Engineer: The surface in question is a largely helical face of an ESAT-6-like protein from Mycobacterium, covered by an antibody Fv.

The target sequence is MAYELAMKLEAMATAAHVLTNQADELKDELDSIARQWRELSSTWTGVAASAYQPPWQEWYSGAATAAAILEEHSQLLMRSVDLMLDHENTAAKAFEALYRKGPAV

The starting Fv is VH: QVQLQQPGTDLVKPGASVKLSCKASGYTLTYQVFHWVKQRPGQGLEWIGNIYADDDETNQNEKFKNKATLTVDKSSSTAYMHLSSLTSEDSAVYYCAIQKNLALYWGQGTTLTVSS VL: DIVMTQSQKFMSTSVGDRVSVTCKASQNVLFLLAWYQQKPGQSPKALIYSASNRASGVPDRFTGSGSGTDFTLTISDVQSEDLTEYFCEQSFSTPRTFGGGTKLEIK

This is the structural model for those sequences.
């Protein structure tokens, strides 16, 4: 039981860490791309520049949303870890209290 | 990147109550968990409790069950800790923190001084 | 409550050295241990999560190891800014508990 719970918790935490790290990397890359776009667009004018702005903005918004979703899923997994730990600790404390008191009513 | 803003200091009289605030700004998430930690000068850290922003569920250290009450305002992304019946033992730095990867990412802390 | 013990309250070291800070839990906490750095007048900063993972922005010279009850934070090639205080924390059981801290000082 304790070994299997530890394996499950470690797997869930590992998956959550991977999701968080991937979201962070995506956000860093998006920040870099956004900086490069601002440098480029500050000197780029005309019809071609104006036509490119809306597709770029839509792509950036979608990518940022993906990063947010990854991080939210990581937090959901971590909350599951927290709840599993809280449940196990609550049950252990309740059993210990009953065992120490002897026969309970 | 989430930033936590806490008032730097607060001075209160014994027997009074205080409500400490912790405002999260920048990128925030639906499932944020706010933690509160007490640090007295030159002493260790004591975990007070946490609160889940999505459903207001709390977990609290038994030592603080009758001292601290945790709440969160989702619309402003602000967590609150209400401390009651203040004594000199409550003089400390109070940190709030956001949980990420099971670790804590801390605000700057509020230095609470309880004196006559 | 789980007691987290950092047996060395002070450790002397020199820039460029390798130093290891230890933390012992009073019971098995699995991998659920974090390390924090706290400089004077500042809040703690996360260094290591889940025993061995570096937090974002933390230099490679910080490594965490151990599981169960015995944990180690190792700082290779100590820098002058590393001469400050380090705390461990367990998140296996409520309440979360912290070690008493280990302060690294210049020799």
């Amino acid at each position: 039981m304790a070994y299997e719970l530890a394996m499950k918790l470690e797997a869930m935490a590992t998956a959550a860490h991977v999701l968080t790290n991937q979201a962070d990397e995506l956000k860093d890359e998006l920040d870099s791309i956004a900086r490069q776009w601002r440098e480029l667009s500050s000197t780029w004018t005309g019809v071609a520049a104006s036509a490119y702005q809306p597709p770029w903005q839509e792509w950036y918004s979608g990518a940022a949303t993906a990063a947010a979703i990854l991080e939210e899923h990581s937090q959901l997994l971590m909350r599951s870890v927290d709840l599993m730990l809280d449940h196990e600790n609550t049950a252990a404390k309740a059993f210990e209290a009953l065992y120490r008191k002897g026969p309970a009513v | 990147q989430v930033q936590l803003q806490q008032p730097g200091t607060d001075l209160v009289k014994p027997g009074a109550s205080v409500k400490l605030s912790c405002k999260a700004s920048g990128y925030t998430l639906t499932y944020q968990v706010f933690h509160w930690v007490k640090q007295r000068p030159g002493q260790g850290l004591e975990w007070i409790g946490n609160i889940y922003a999505d459903d207001d569920e709390t977990n609290q250290n038994e030592k603080f069950k009758n001292k601290a009450t945790l709440t969160v305002d989702k619309s402003s992304s602000t967590a609150y800790m209400h401390l009651s019946s203040l004594t000199s033992e409550d003089s400390a730095v109070y940190y709030c923190a956001i949980q990420k990867n099971l670790a804590l990412y801390w605000g700057q802390g509020t230095t609470l001084t309880v004196s006559s | 409550d789980i007691v987290m013990t950092q047996s060395q309250k002070f450790m002397s070291t020199s820039v460029g050295d390798r130093v290891s800070v230890t933390c012992k839990a009073s019971q098995n906490v699995l991998f659920l241990l974090a390390w924090y750095q706290q400089k004077p007048g500042q809040s703690p900063k996360a260094l290591i999560y889940s025993a061995s993972n570096r937090a974002s922005g933390v230099p490679d010279r910080f490594t965490g190891s151990g599981s169960g009850t015995d944990f180690t934070l190792t700082i290779s090639d100590v820098q002058s800014e590393d001469l400050t205080e380090y705390f461990c924390e367990q998140s296996f059981s409520t309440p979360r508990t912290f070690g008493g801290g280990t302060k690294l000082e210049i020799k």

How do they meet?

Analyst: I'll mark binder residues HC for heavy chain or LC for light chain, numbered sequentially along each. Unmarked residues are the target's. The HC loops reach T20, D24 and the stretch from A68 to D82, while the LC covers A6 to N21, plus L85 and N89. Every structure and binding verdict here comes from computation, not experiment.

Engineer: Will HC E57K together with LC N53F let the binder engage the target more strongly?

Analyst: Yes, more strongly, by prediction. In CDR-L2, LC N53 only grazes H17, whereas phenylalanine lies against both T14 and H17. In CDR-H2, HC 57 trades a faint contact with R79 for one with D86. Both the added ring and the positive charge near an aspartate could help, so neither gets sole credit. This mutant becomes the running best.

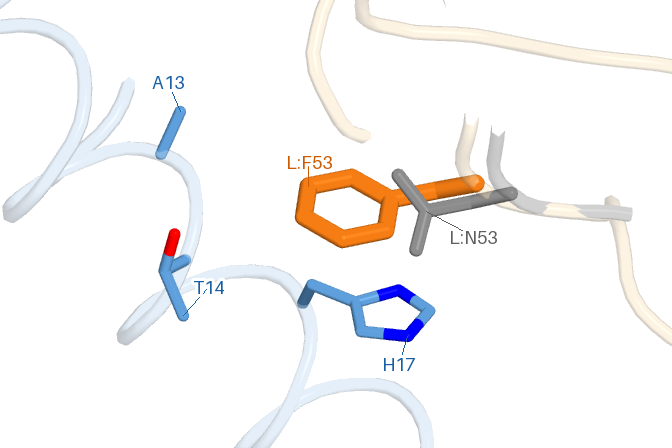
LC N53F beside A13, T14 and H17, with the old side chain gray, the new one orange and target residues blue. Only one of the repeated predictions is pictured each time, with dashes for its possible hydrogen bonds; some don't hold up in repeat predictions, and the text doesn't count them.

Engineer: What does LC S56Y do to affinity?

Analyst: It raises predicted affinity. This CDR-L2 serine hardly reaches D24. Tyrosine rests against D24, E25 and D28 and hydrogen-bonds to D28. A long ring with a polar tip seems to suit that acidic patch, and the mutation joins the running best.

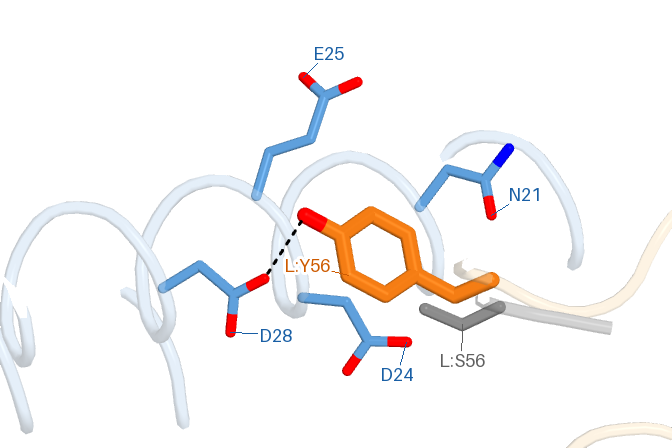
LC S56Y with N21, D24, E25 and D28.

Engineer: Is LC S93N likely to hurt the interaction?

Analyst: No, it probably stays the same in the prediction. Asparagine turns a glancing CDR-L3 contact with N89 into a hydrogen bond, while HC L29 loses its packing on E72. The new bond may gain little over bonding to water. The serine stays.

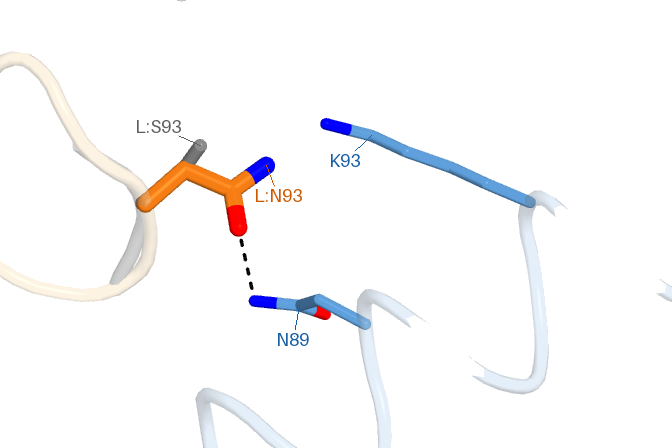
LC S93N with N89 and K93.

Engineer: Will HC D55N make the binder hold more strongly?

Analyst: No, it is predicted to hold about as strongly. Removing this CDR-H2 charge breaks a salt bridge with R79, and HC Q99 loses a backbone hydrogen bond to Q75. HC D54 also pairs with R79, which may make the second bridge dispensable. The running best is unchanged.

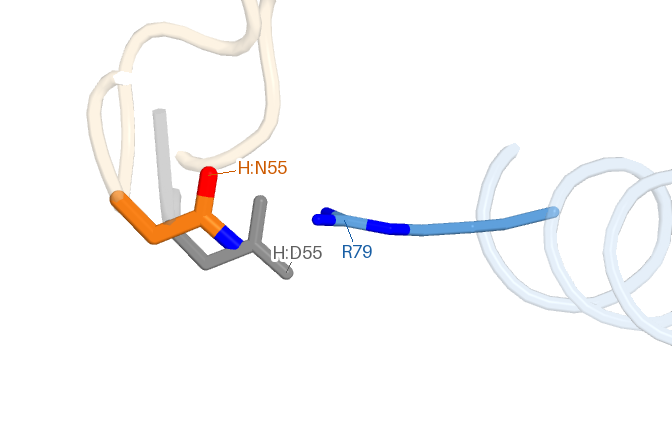
HC D55N with R79.

Engineer: What does HC T30K do to affinity?

Analyst: It leaves computed affinity alone. This CDR-H1 threonine bonds to E72 through both backbone and side chain. Lysine keeps only the backbone bond and forms no salt bridge, so the hydroxyl appears to matter little. The mutation isn't kept.

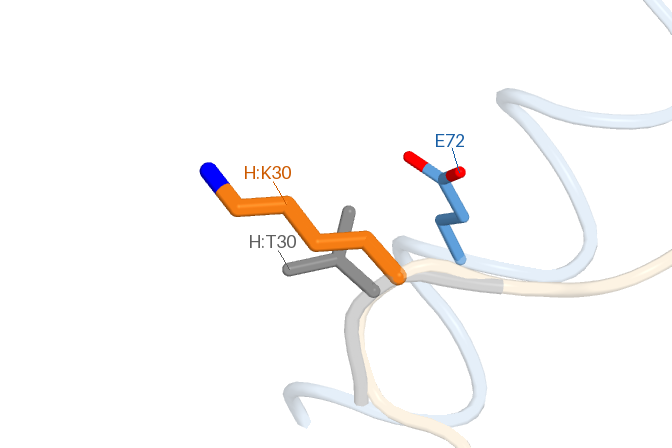
HC T30K with E72.

Engineer: Is HC Y31T likely to hurt?

Analyst: No, the modelled interaction is about the same. The CDR-H1 tyrosine leans on L76, while the smaller threonine just brushes E72, Q75 and L76. That packing seems to contribute little, but with nothing gained, tyrosine stays.

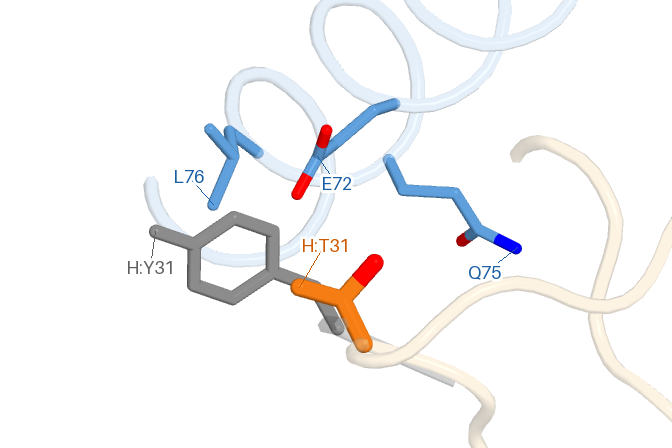
HC Y31T with E72, Q75 and L76.

Engineer: Will HC Y31L with HC Y52I strengthen engagement?

Analyst: No, predicted strength is much as before. Leucine preserves the contact with L76, but in CDR-H2 isoleucine gives up the tyrosine's packing on R79 and hydrogen bond to D82. Other contacts come and go, including a new salt bridge from HC K100 to E71, so gains may offset losses. Neither mutation is kept.

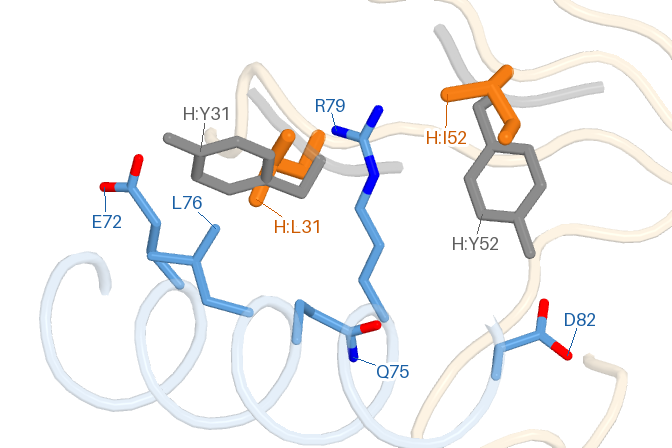
HC Y31L and HC Y52I with E72, Q75, L76, R79 and D82.

Engineer: How does HC L29M affect affinity?

Analyst: Predicted affinity holds level. The CDR-H1 leucine sits against E71 and E72, whereas flexible methionine finds no lasting contact. HC K100 also moves clear of the like-charged K27, which might offset the loss. Leucine stays.

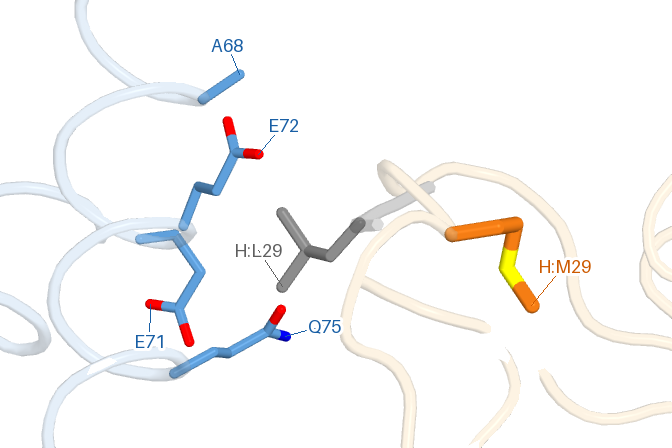
HC L29M with A68, E71, E72 and Q75.

Engineer: Is LC T94K likely to hurt the interaction?

Analyst: No, it is predicted to help. The CDR-L3 threonine only skims N89 and K93. Lysine forms salt bridges with D82 and D86, which lie a helical turn apart. Its length and positive charge plausibly suit that pair, and it enters the running best.

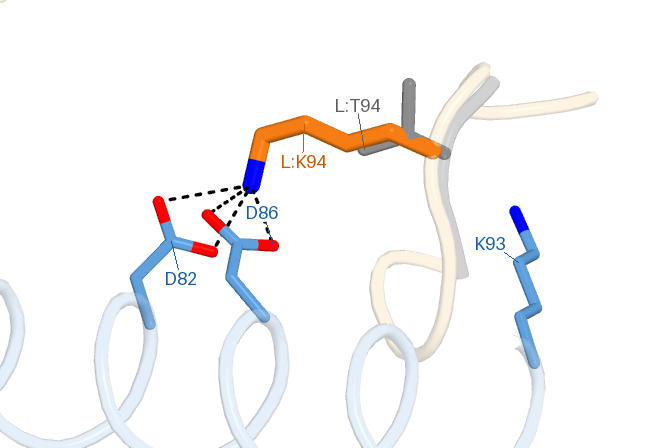
LC T94K with D82, D86 and K93.

Engineer: Will LC F53Y plus LC F92L give stronger engagement?

Analyst: No, the prediction is weaker. LC Y53 retains the packing on T14 and H17 and adds a hydrogen bond to T14. In CDR-L3, LC L92 keeps its backbone bond to N89 but loses the ring's packing on M1 and L85. That loss is the likelier cause, though the two mutations aren't separated. Both phenylalanines stay.

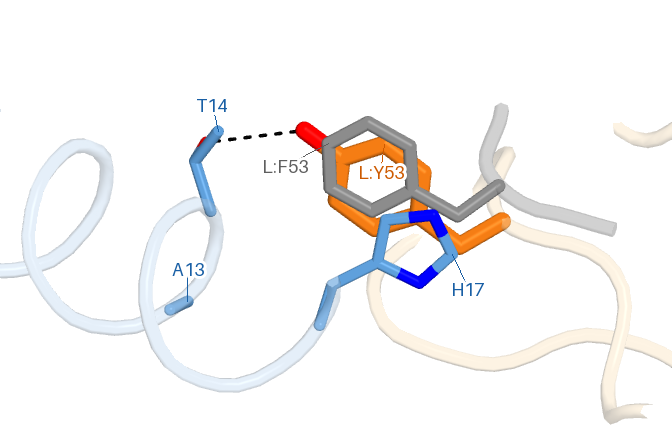
LC F53Y with A13, T14 and H17.

Engineer: What does HC L102D do to affinity?

Analyst: It raises computed affinity. The CDR-H3 leucine presses on M78 and D82, while aspartate scarcely meets M78. Next door, HC N101 swaps packing on A16 and M78 for a hydrogen bond to the A16 backbone. A smaller side chain may let the loop settle, but the contacts don't really explain the gain, especially with acidic D82 nearby. This mutant is the new running best.

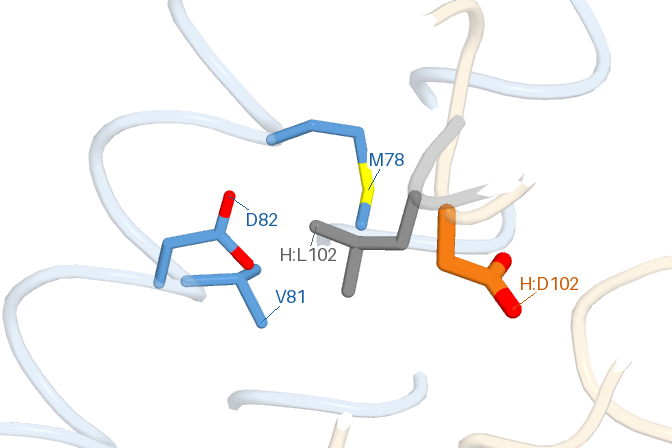
HC L102D with M78, V81 and D82.

Engineer: Is HC T30D likely to hurt?

Analyst: No, the predicted interaction stays about the same. In the current running best, the threonine only grazes E72. Aspartate puts a like charge near that glutamate, but water may screen the repulsion. It isn't carried forward.

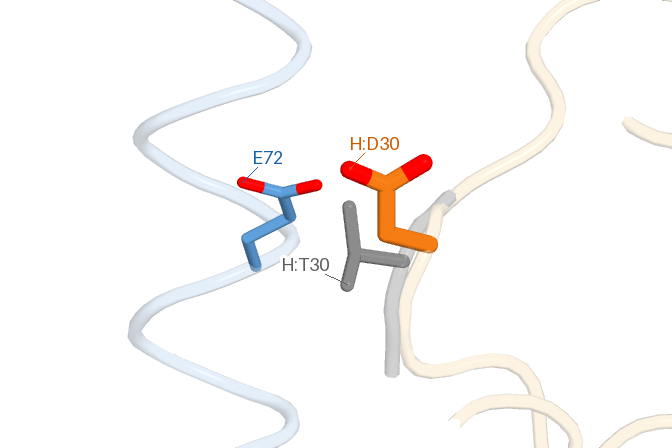
HC T30D with E72.

Engineer: Will HC T30R and HC K100R together bind more strongly?

Analyst: No, about as strongly, in the model. HC R30 turns a marginal contact with E72 into a salt bridge. In CDR-H3, HC R100 keeps the lysine's bridge to D24 and adds one to E71, but remains near positive K27. The new pairs may only repay the cost of shedding water. Neither mutation is kept.

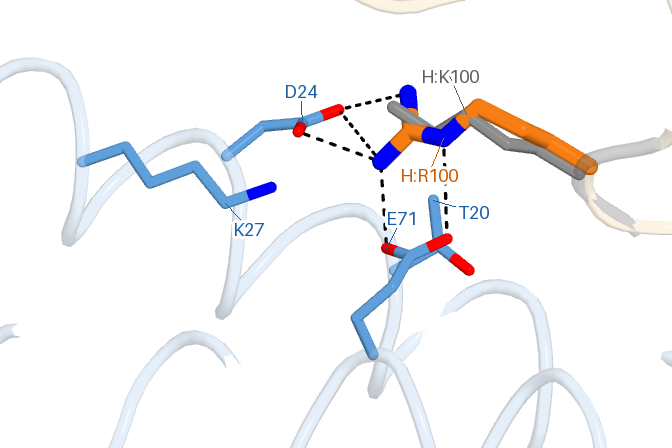
HC K100R with T20, D24, K27 and E71.

Engineer: What does LC L30S do to affinity?

Analyst: It leaves predicted affinity where it is. The CDR-L1 leucine covers M1 and A6, and serine keeps just a trace of contact with M1. Meanwhile HC L29 picks up Q75 and HC T30 bonds to E72 again. Either those compensate or this patch contributes little. The running best keeps leucine.

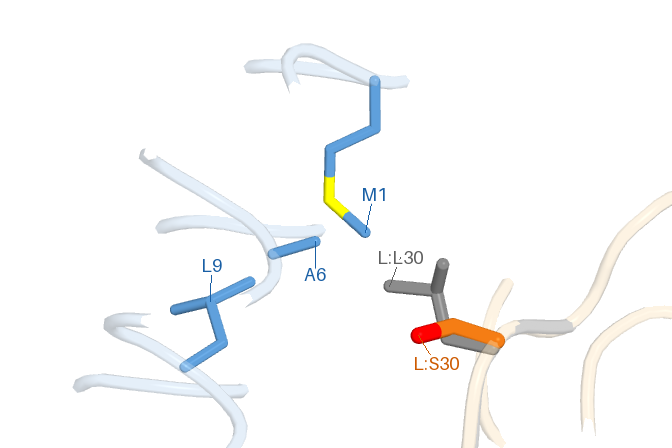
LC L30S with M1, A6 and L9.

Engineer: Is HC N59S likely to harm the interaction?

Analyst: No, it is expected to stay the same. This CDR-H2 asparagine is barely within reach of D86, and serine has no stable contact, so there seems little to lose. LC K94 gains packing on D86 without an overall benefit. Asparagine stays.

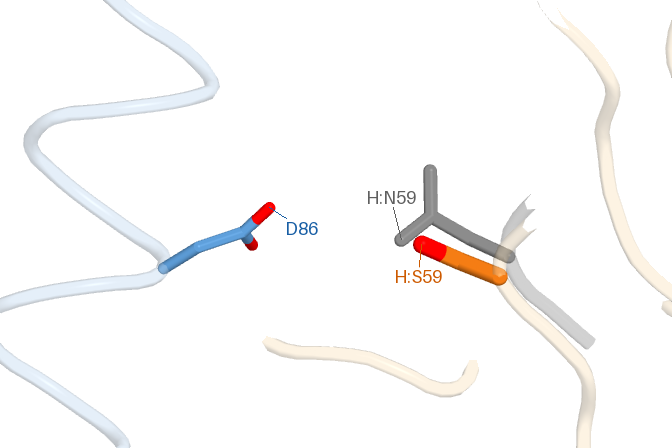
HC N59S with D86.

Engineer: Will HC D102Y let the binder engage more strongly?

Analyst: No, less strongly, by prediction. Where aspartate hardly meets M78, tyrosine packs against M78, V81 and D82 and hydrogen-bonds to D82. But HC Q99 loses its own bond to D82, and HC N101 loses its bond to the A16 backbone. With leucine and tyrosine both behind aspartate, I infer that bulk here disturbs the neighbouring contacts. Aspartate stays.

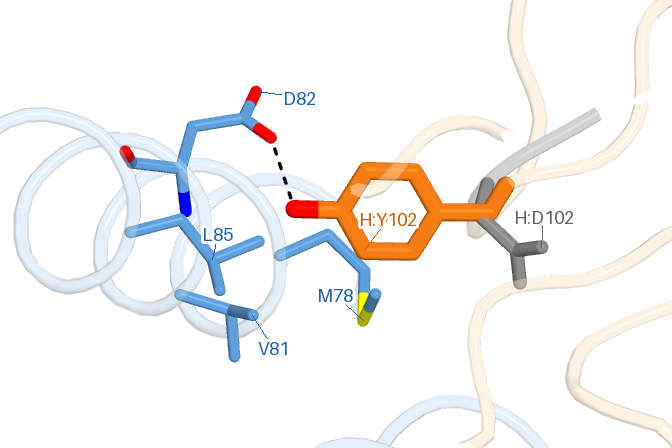
HC D102Y with M78, V81, D82 and L85.

Engineer: What does HC Y31F do to affinity?

Analyst: Modelled affinity is about unchanged. Tyrosine now contacts E72 and L76, and without the hydroxyl the ring packs against L76 alone. Like threonine and leucine here, it points to a tolerant position. The running best keeps tyrosine.

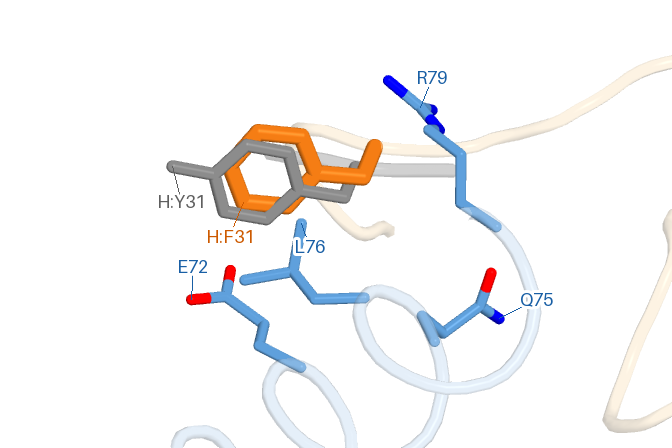
HC Y31F with E72, Q75, L76 and R79.

Engineer: Is HC K100R on its own likely to hurt?

Analyst: No, the predicted interaction is about the same. Arginine again adds a bridge to E71 while keeping the one to D24 and staying close to K27. In this patch of mixed charge, it seems no better than lysine, which stays.

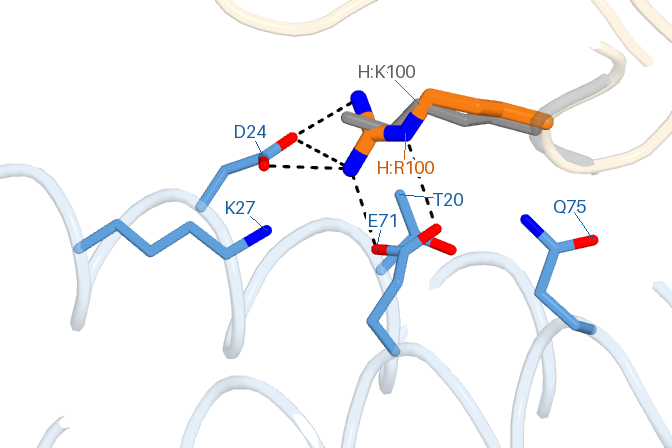
HC K100R with T20, D24, K27, E71 and Q75.

Engineer: Which design is best overall?

Analyst: The one carrying HC E57K, HC L102D, LC N53F, LC S56Y and LC T94K. It is predicted to bind far better than the start, with a confidently modelled interface.

Its sequence is VH: QVQLQQPGTDLVKPGASVKLSCKASGYTLTYQVFHWVKQRPGQGLEWIGNIYADDDKTNQNEKFKNKATLTVDKSSSTAYMHLSSLTSEDSAVYYCAIQKNDALYWGQGTTLTVSS VL: DIVMTQSQKFMSTSVGDRVSVTCKASQNVLFLLAWYQQKPGQSPKALIYSASFRAYGVPDRFTGSGSGTDFTLTISDVQSEDLTEYFCEQSFSKPRTFGGGTKLEIK

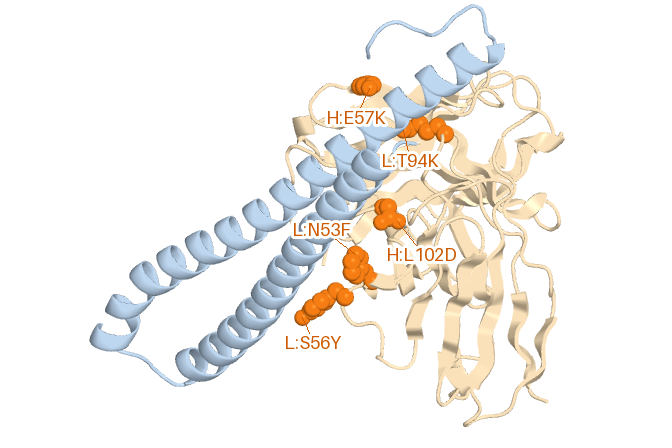
The whole final complex, with the target pale blue, the binder pale orange and side chains that differ from the start as orange spheres.

Engineer: So what does this target want from a binder?

Analyst: The predictions favor extending short LC side chains toward target surface they scarcely reach. That means tyrosine at LC 56 for D24, E25 and D28, and lysine at LC 94 for D86 and nearby D82. They also favor phenylalanine at LC 53 over T14 and H17, with lysine at HC 57, and phenylalanine at LC 92 over M1 and L85, though that evidence comes from paired mutations.

In CDR-H3, they favor a small aspartate at HC 102, with polar HC Q99 bonding to D82, HC N101 to A16 and T20, and a positive HC 100 facing D24. LC F31, LC L32, LC Y49 and HC D54 also hold contacts in the model, but are never varied.

Changes at HC 29 to 31 make little predicted difference, as do extra salt bridges to E71 or E72. The predictions argue against making LC F53Y and LC F92L together, and against bulk at HC 102, where additional contacts appear to come at the expense of the neighbouring hydrogen bonds.